Mutating a minibinder against a phage tail assembly protein

The target is a phage tail assembly protein from Acrocarpospora phusangensis, or possibly one domain of it: MGGGLTMGFVRANELTIDFDEDHELHGLEVKIRRLSVEEFVEVEKVLDGPGLLPKIDVFAQLLISWNNERPDGSAIPANAEGLRSMDLQFATMLMNGFTRVVTGAPRPLAASSRPGGPDPEVEASIPME

The starting binder has 63 residues: MEKHLIDEYRYYDKDNGEYVVVYYSVYEDGDNYYVEIEEGKLPPRTKRISELQFRFVINLFKQ

The two are predicted to dock like this:
């Protein structure tokens, strides 16, 4: 172990996708990890190509967990097999939710009006680019 | 200005007895990139995003 002054920083690597009240997927919570820079480069090549399944499989690699269940209450695994077993509209809506999370899109005002609701629209300064 | 739709859904507003349509889009305007929400009759609200976020999102929706 280094001296008593060794300090480290760990980037939180978990994001949550959820859906507003009245959304068809309301109640679903999906936890995903961030892409590394190296992974982003490889994923971009896949996303530039044709076909829906490769895009679904790329997204599935990011899955950590979800509360998705079959009608009998058994868990659907949070992986490519589980995601591919869902209907196309589910997969599309989930990927749309993913884009909202990765861009930090503002939430609908109806959802943000609740006491202790989602983040306010006033946030960090605009990044220098 | 070309907006790229990334999500669209509607919900029923029980208080007003009408459906509200929500659109999410990304776009480039000048040297900057944005994600935007349009919710019913409300003015659009935007947040600045990075070029990397923009490229990732538009490539995800390429057909």
């Amino acid at each position: 172990m280094g001296g008593g002054l060794t300090m480290g920083f760990v980037r939180a690597n978990e994001l949550t996708i959820d859906f507003d009240e009245d959304h068809e997927l309301h109640g679903l919570e999906v936890k995903i990890r961030r892409l590394s820079v190296e992974e982003f480069v490889e994923v971009e090549k896949v996303l530039d190509g044709p076909g829906l399944l490769p895009k679904i499989d790329v997204f599935a690699q990011l899955l950590i967990s979800w509360n998705n269940e079959r009608p009998d209450g058994s868990a659907i695994p949070a992986n490519a097999e589980g995601l591919r077993s869902m209907d196309l509209q589910f997969a599309t809506m989930l990927m749309n939710g993913f884009t909202r999370v990765v861009t930090g899109a503002p939430r609908p005002l109806a959802a943000s009006s609740r006491p202790g609701g989602p983040d306010p629209e006033v946030e960090a300064s605009i990044p220098m680019e | 200005m070309e907006k790229h739709l990334i999500d669209e859904y509607r919900y029923y507003d029980k208080d007003n007895g009408e459906y509200v349509v929500v659109y999410y889009s990304v776009y480039e305007d000048g040297d900057n990139y944005y994600v935007e929400i349009e919710e019913g009759k409300l003015p659009p609200r935007t947040k600045r995003i990075s070029e990397l976020q923009f490229r990732f999102v538009i490539n995800l929706f390429k057909q």

The site has two main parts. The binder's helix lies on a largely hydrophobic patch formed by target L35, F40, V43, L47, F98 and T99, with acidic E44 and D48 at its rim. The binder's strands meet the target's D20–H23 loop and the stretch from N96 to A110, which offers backbone hydrogen bonds.

All structures and effects on binding here are computed, not measured. Each trial mutates the best design so far, called the incumbent.

Trial 1. What does Y24Q do in the binder's second strand? Prediction: binding is reduced. The tyrosine rests against target R100 and A105 and hydrogen-bonds to the backbone of P106. With glutamine, the binder cannot be placed reliably. Glutamine can also form hydrogen bonds, so the ring's reach and flat packing surface may be what is missed.

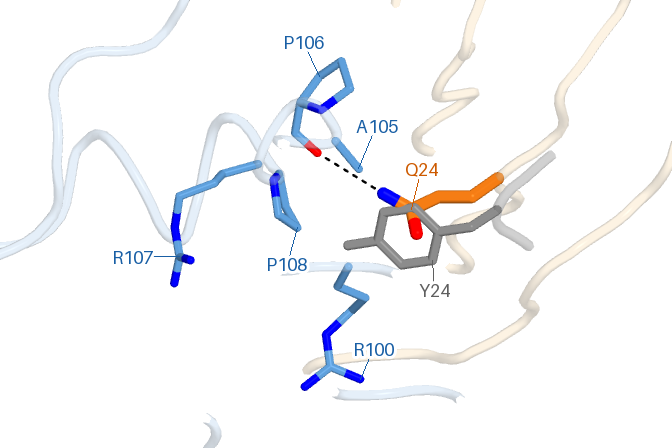
Y24Q, with the old side chain in gray, the new one in orange, and target R100 and A105–P108 in blue. Only one of the repeated predictions is pictured each time, with dashes for its possible hydrogen bonds; only those that persist from model to model count as bonds in the text.

Trial 2. How does the binder's helix take N59E? Prediction: affinity is about unchanged, and the starting design remains the incumbent. Glutamate keeps the asparagine's contact with target L47 but brings a negative charge near E44 and D48. Any repulsion apparently costs little.

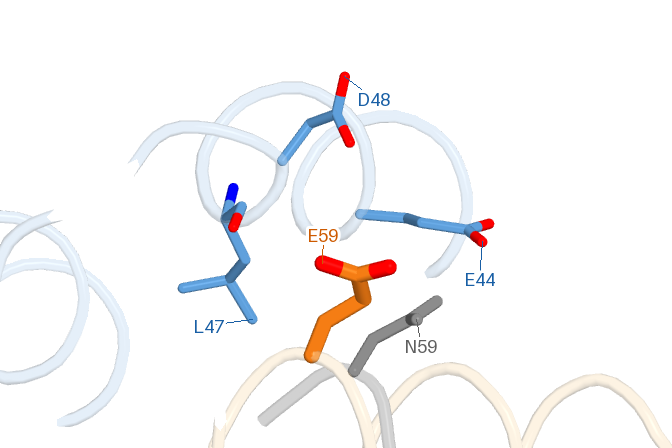
N59E beside target E44, L47 and D48.

Trial 3. What happens with Y12W/I49Y, in the first strand and the loop before the helix? Prediction: the pair is deleterious. Binder Y12 only grazes target D22, while binder I49 sits against target T103. The variant has no dependable binding geometry, and the effects of the two larger side chains cannot be separated.

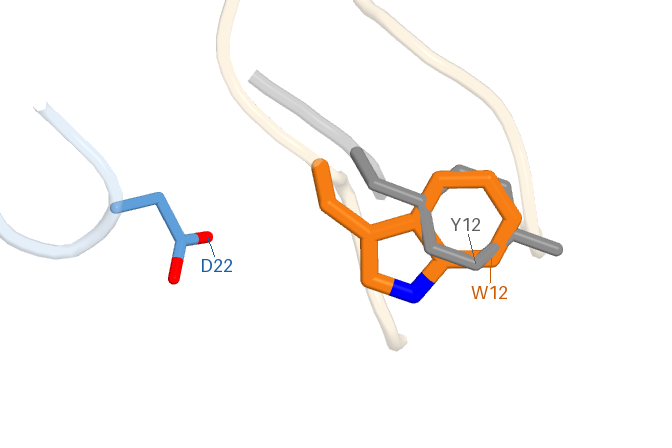
Y12W near target D22, with the variant overlaid on the incumbent's pose.

Trial 4. What follows from V57K in the helix? Prediction: affinity decreases. Valine touches target T99, whereas the lysine variant's placement is uncertain. A long, charged side chain is probably hard to accommodate where a compact nonpolar one meets the target's helix.

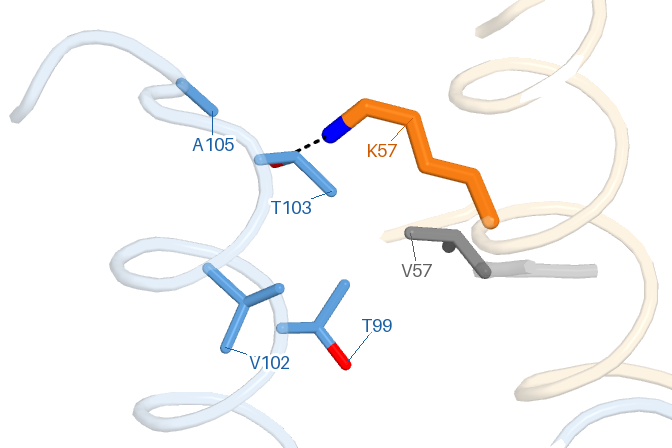
V57K with target T99, V102, T103 and A105.

Trial 5. What is the effect of I49A alone? Prediction: binding is reduced. Alanine removes most of the side chain that meets target T103, and no trustworthy model of the complex emerges. This suggests that the isoleucine's packing matters despite its position in a loop.

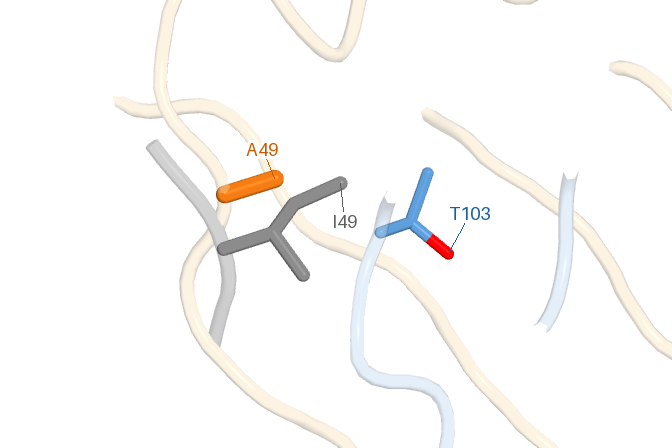
I49A next to target T103.

Trial 6. Does L52M, early in the helix, change anything? Prediction: the mutation is roughly neutral, and it is not kept. Methionine leans on target F40 just as leucine does, so either of these similarly sized hydrophobic residues seems able to cover the ring.

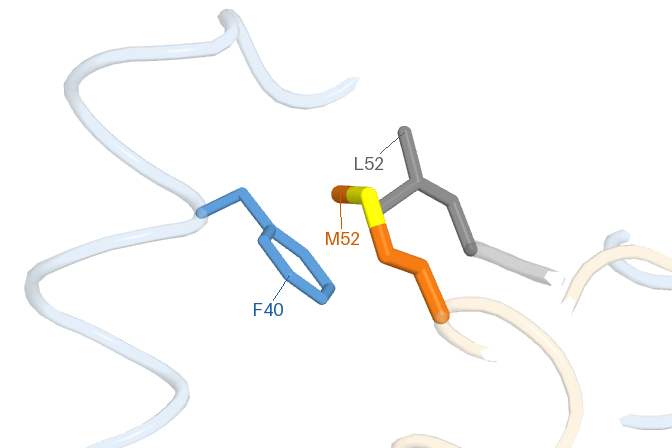
L52M next to target F40.

Trial 7. How do these two positions respond to I49S/L52I? Prediction: affinity decreases. The original residues contact target T103 and F40 respectively, but the variant cannot be positioned with confidence. Serine, like alanine, takes hydrophobic bulk from binder position 49, which could explain the result, although L52I may contribute.

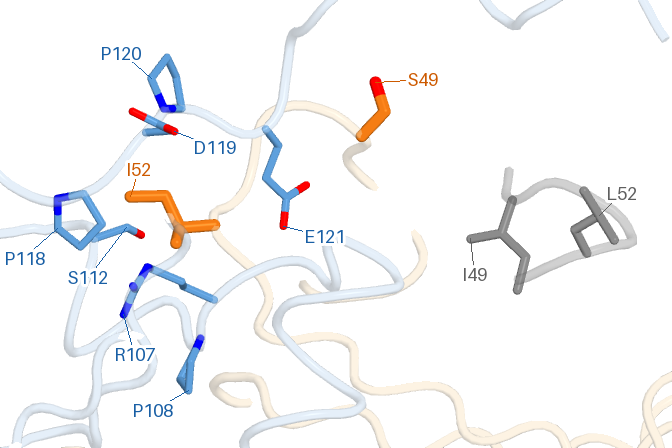
I49S/L52I overlaid on the incumbent's pose, with target R107, P108, S112 and P118–E121 drawn.

Trial 8. What about E39N/L60I, in a loop and the helix? Prediction: the combination is deleterious. Binder E39 touches target P108 and hydrogen-bonds to the L109 backbone, while binder L60 nestles against target L47 and F98. The new contacts are too uncertain to read. Asparagine's shorter reach or isoleucine's branching near the backbone could be responsible.

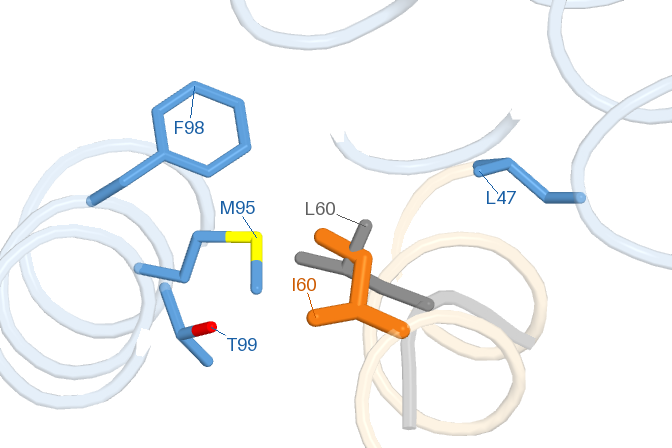
L60I among target L47, M95, F98 and T99.

Trial 9. What does N59K do in the helix? Prediction: binding is improved, making this the new incumbent. Lysine retains the contact with target L47, lies along E44 and D48, and forms salt bridges with both. Binder K62 gives up its own bridge to target D48. Since glutamate at position 59 brings no gain, charge complementarity with the acidic rim is the likely benefit.

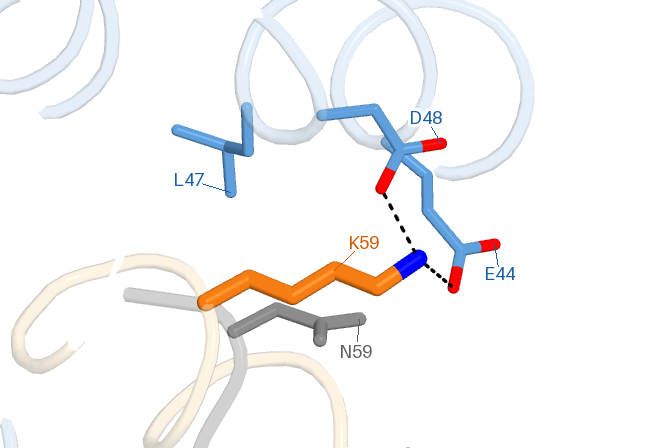
N59K with target E44, L47 and D48.

Trial 10. How does the loop mutation E39Q compare with this incumbent? Prediction: binding is essentially unchanged, so E39 stays. Glutamine preserves the packing against target P108 and L109 and the hydrogen bond to the L109 backbone. A second bond, to the backbone of target A110, disappears, as does binder Y11's contact with A110. Neither these contacts nor the negative charge appears essential.

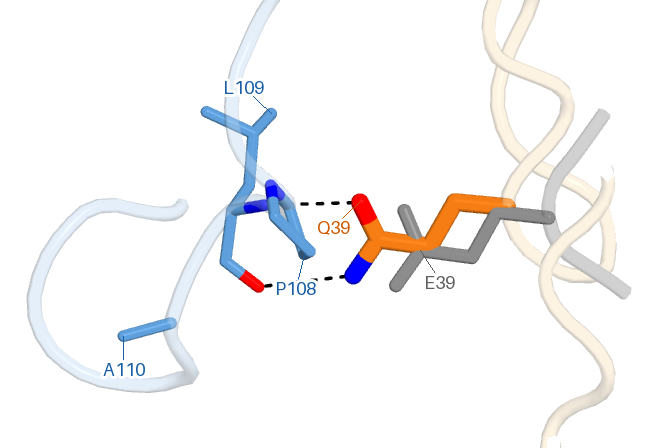
E39Q alongside target P108, L109 and A110.

Trial 11. What comes of R45W/F56I, in the fourth strand and the helix? Prediction: affinity decreases. Binder R45 hydrogen-bonds to the backbone of target R107 and touches L109. Binder F56 sits among target L35, F40, L47, V58 and F98. The variant finds no convincing placement. Losing either the arginine's hydrogen bond or the ring that fills the hydrophobic patch is a plausible cause.

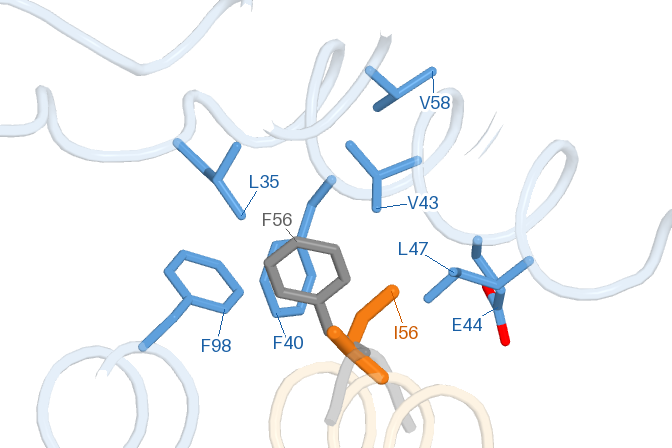
F56I amid target L35, F40, V43, L47, V58 and F98.

Trial 12. How does L42Y/F61Q fare, in a loop and at the helix's end? Prediction: the pair is beneficial, and both mutations join N59K in the incumbent. Binder Y42 meets target L109 as leucine did. Binder Q61 keeps the contact with target T99 but exchanges packing against M95 and N96 for a hydrogen bond to N96. Binder R55 also gains contact with target E44. Pairing two amides may help, though neither mutation is tested alone.

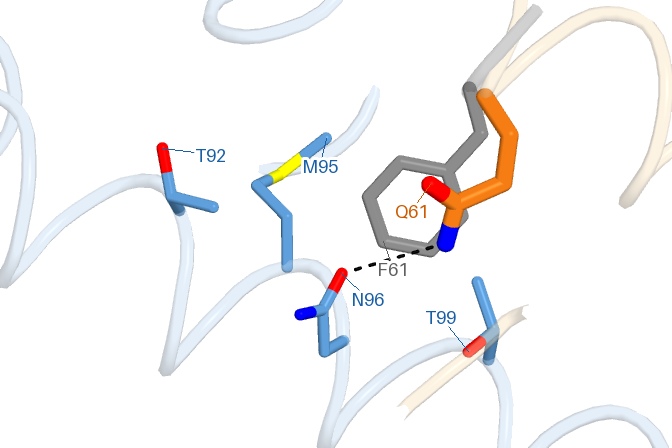
F61Q with target T92, M95, N96 and T99.

Trial 13. What does the charge reversal D15R do in a binder loop? Prediction: binding is greatly reduced. The aspartate has no consistent contact with the target, and the arginine variant yields no reliable complex. The contacts do not explain this loss.

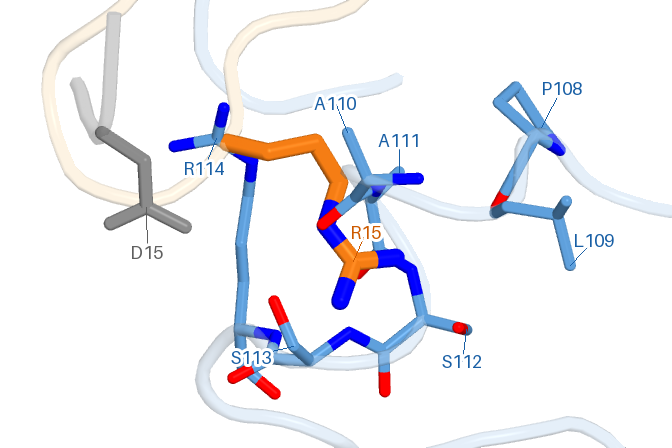
D15R overlaid on the incumbent's pose, with target P108–R114 drawn.

Trial 14. What is the effect of V35I in the third strand? Prediction: affinity decreases sharply. Isoleucine touches target T103 and A105, just as valine does. Binder K47 gains a hydrogen bond to the target's T103 backbone and contact with G104, but binder I6, D7 and R55 lose their packing against target T99, R100 and E44 respectively. One extra carbon in a snug spot may shift how the whole binder sits.

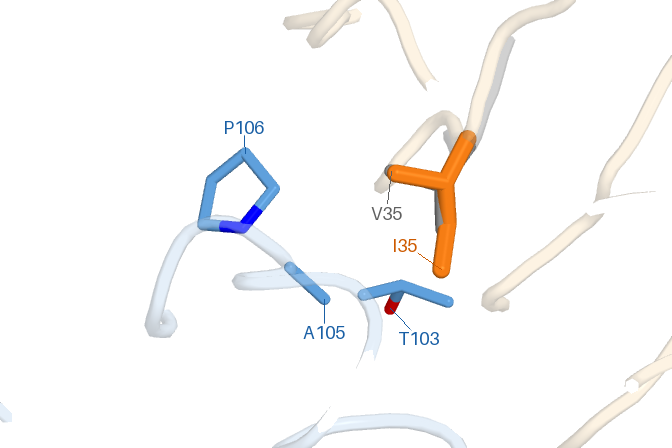
V35I beside target T103, A105 and P106.

Trial 15. How does the helix respond to L60F? Prediction: the mutation is about neutral, and the incumbent stands. Phenylalanine keeps leucine's contacts with target L47 and F98 and adds K55, M95 and T99, while its backbone hydrogen-bonds to K55. Meanwhile, binder F56 loses touch with target V58. The larger ring may gain its contacts partly at a neighbor's expense.

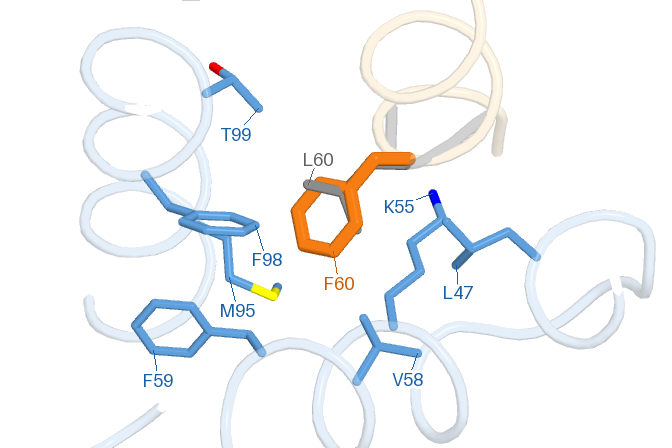
L60F among target L47, K55, V58, M95, F98 and T99.

Trial 16. What happens with the loop mutation E39Y? Prediction: affinity increases, and the variant becomes the incumbent. Tyrosine keeps the contact with target P108 and the hydrogen bond to the L109 backbone, but drops the L109 packing and the A110 bond. Binder Y11 now reaches target D20 and P108, and binder V57 reaches target V102. Binder D7, Y42 and F56 lose packing against target R100, L109 and V58 respectively. Because E39Q is neutral, the gain probably reflects the aromatic ring's fit beside proline, or the accompanying rearrangement, more than removal of charge.

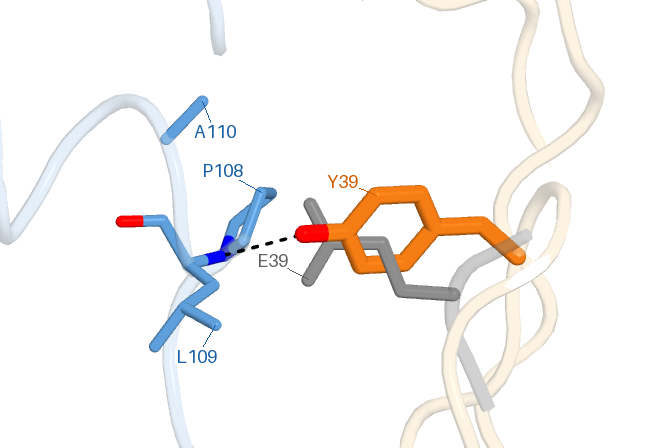
E39Y alongside target P108, L109 and A110.

The best design overall carries E39Y/L42Y/N59K/F61Q and has a confidently modelled interface, with predicted binding much improved over the start: MEKHLIDEYRYYDKDNGEYVVVYYSVYEDGDNYYVEIEYGKYPPRTKRISELQFRFVIKLQKQ

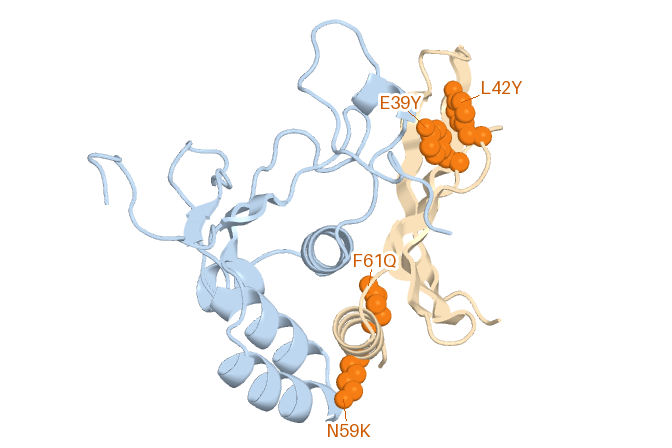
The final complex, with the target in pale blue, the binder in pale orange and the side chains of E39Y/L42Y/N59K/F61Q as orange spheres.

What does this target want from a binder? The predictions favor a helix that presents hydrophobic L52, F56, V57 and L60 to the patch around target F40, L47, F98 and T99. Methionine is tolerated at binder position 52 and phenylalanine at 60. At the rim, they favor lysine at binder position 59, facing target E44 and D48. Binder Q61 offers target N96 a polar partner, though its predicted benefit is seen only together with Y42.

Along the target's T103–L109 stretch, the predictions favor tyrosines at binder positions 24 and 39, each combining packing with a hydrogen bond to the target backbone. They also favor keeping valine at 35 and isoleucine at 49, and the best design retains arginine at 45 for another backbone bond.

The binder changes to avoid are glutamine at 24, lysine at 57, a small residue at 49 and, above all, isoleucine at 35 or arginine at 15. Even a conservative swap, or one at a position with no steady target contact, can carry a large predicted cost.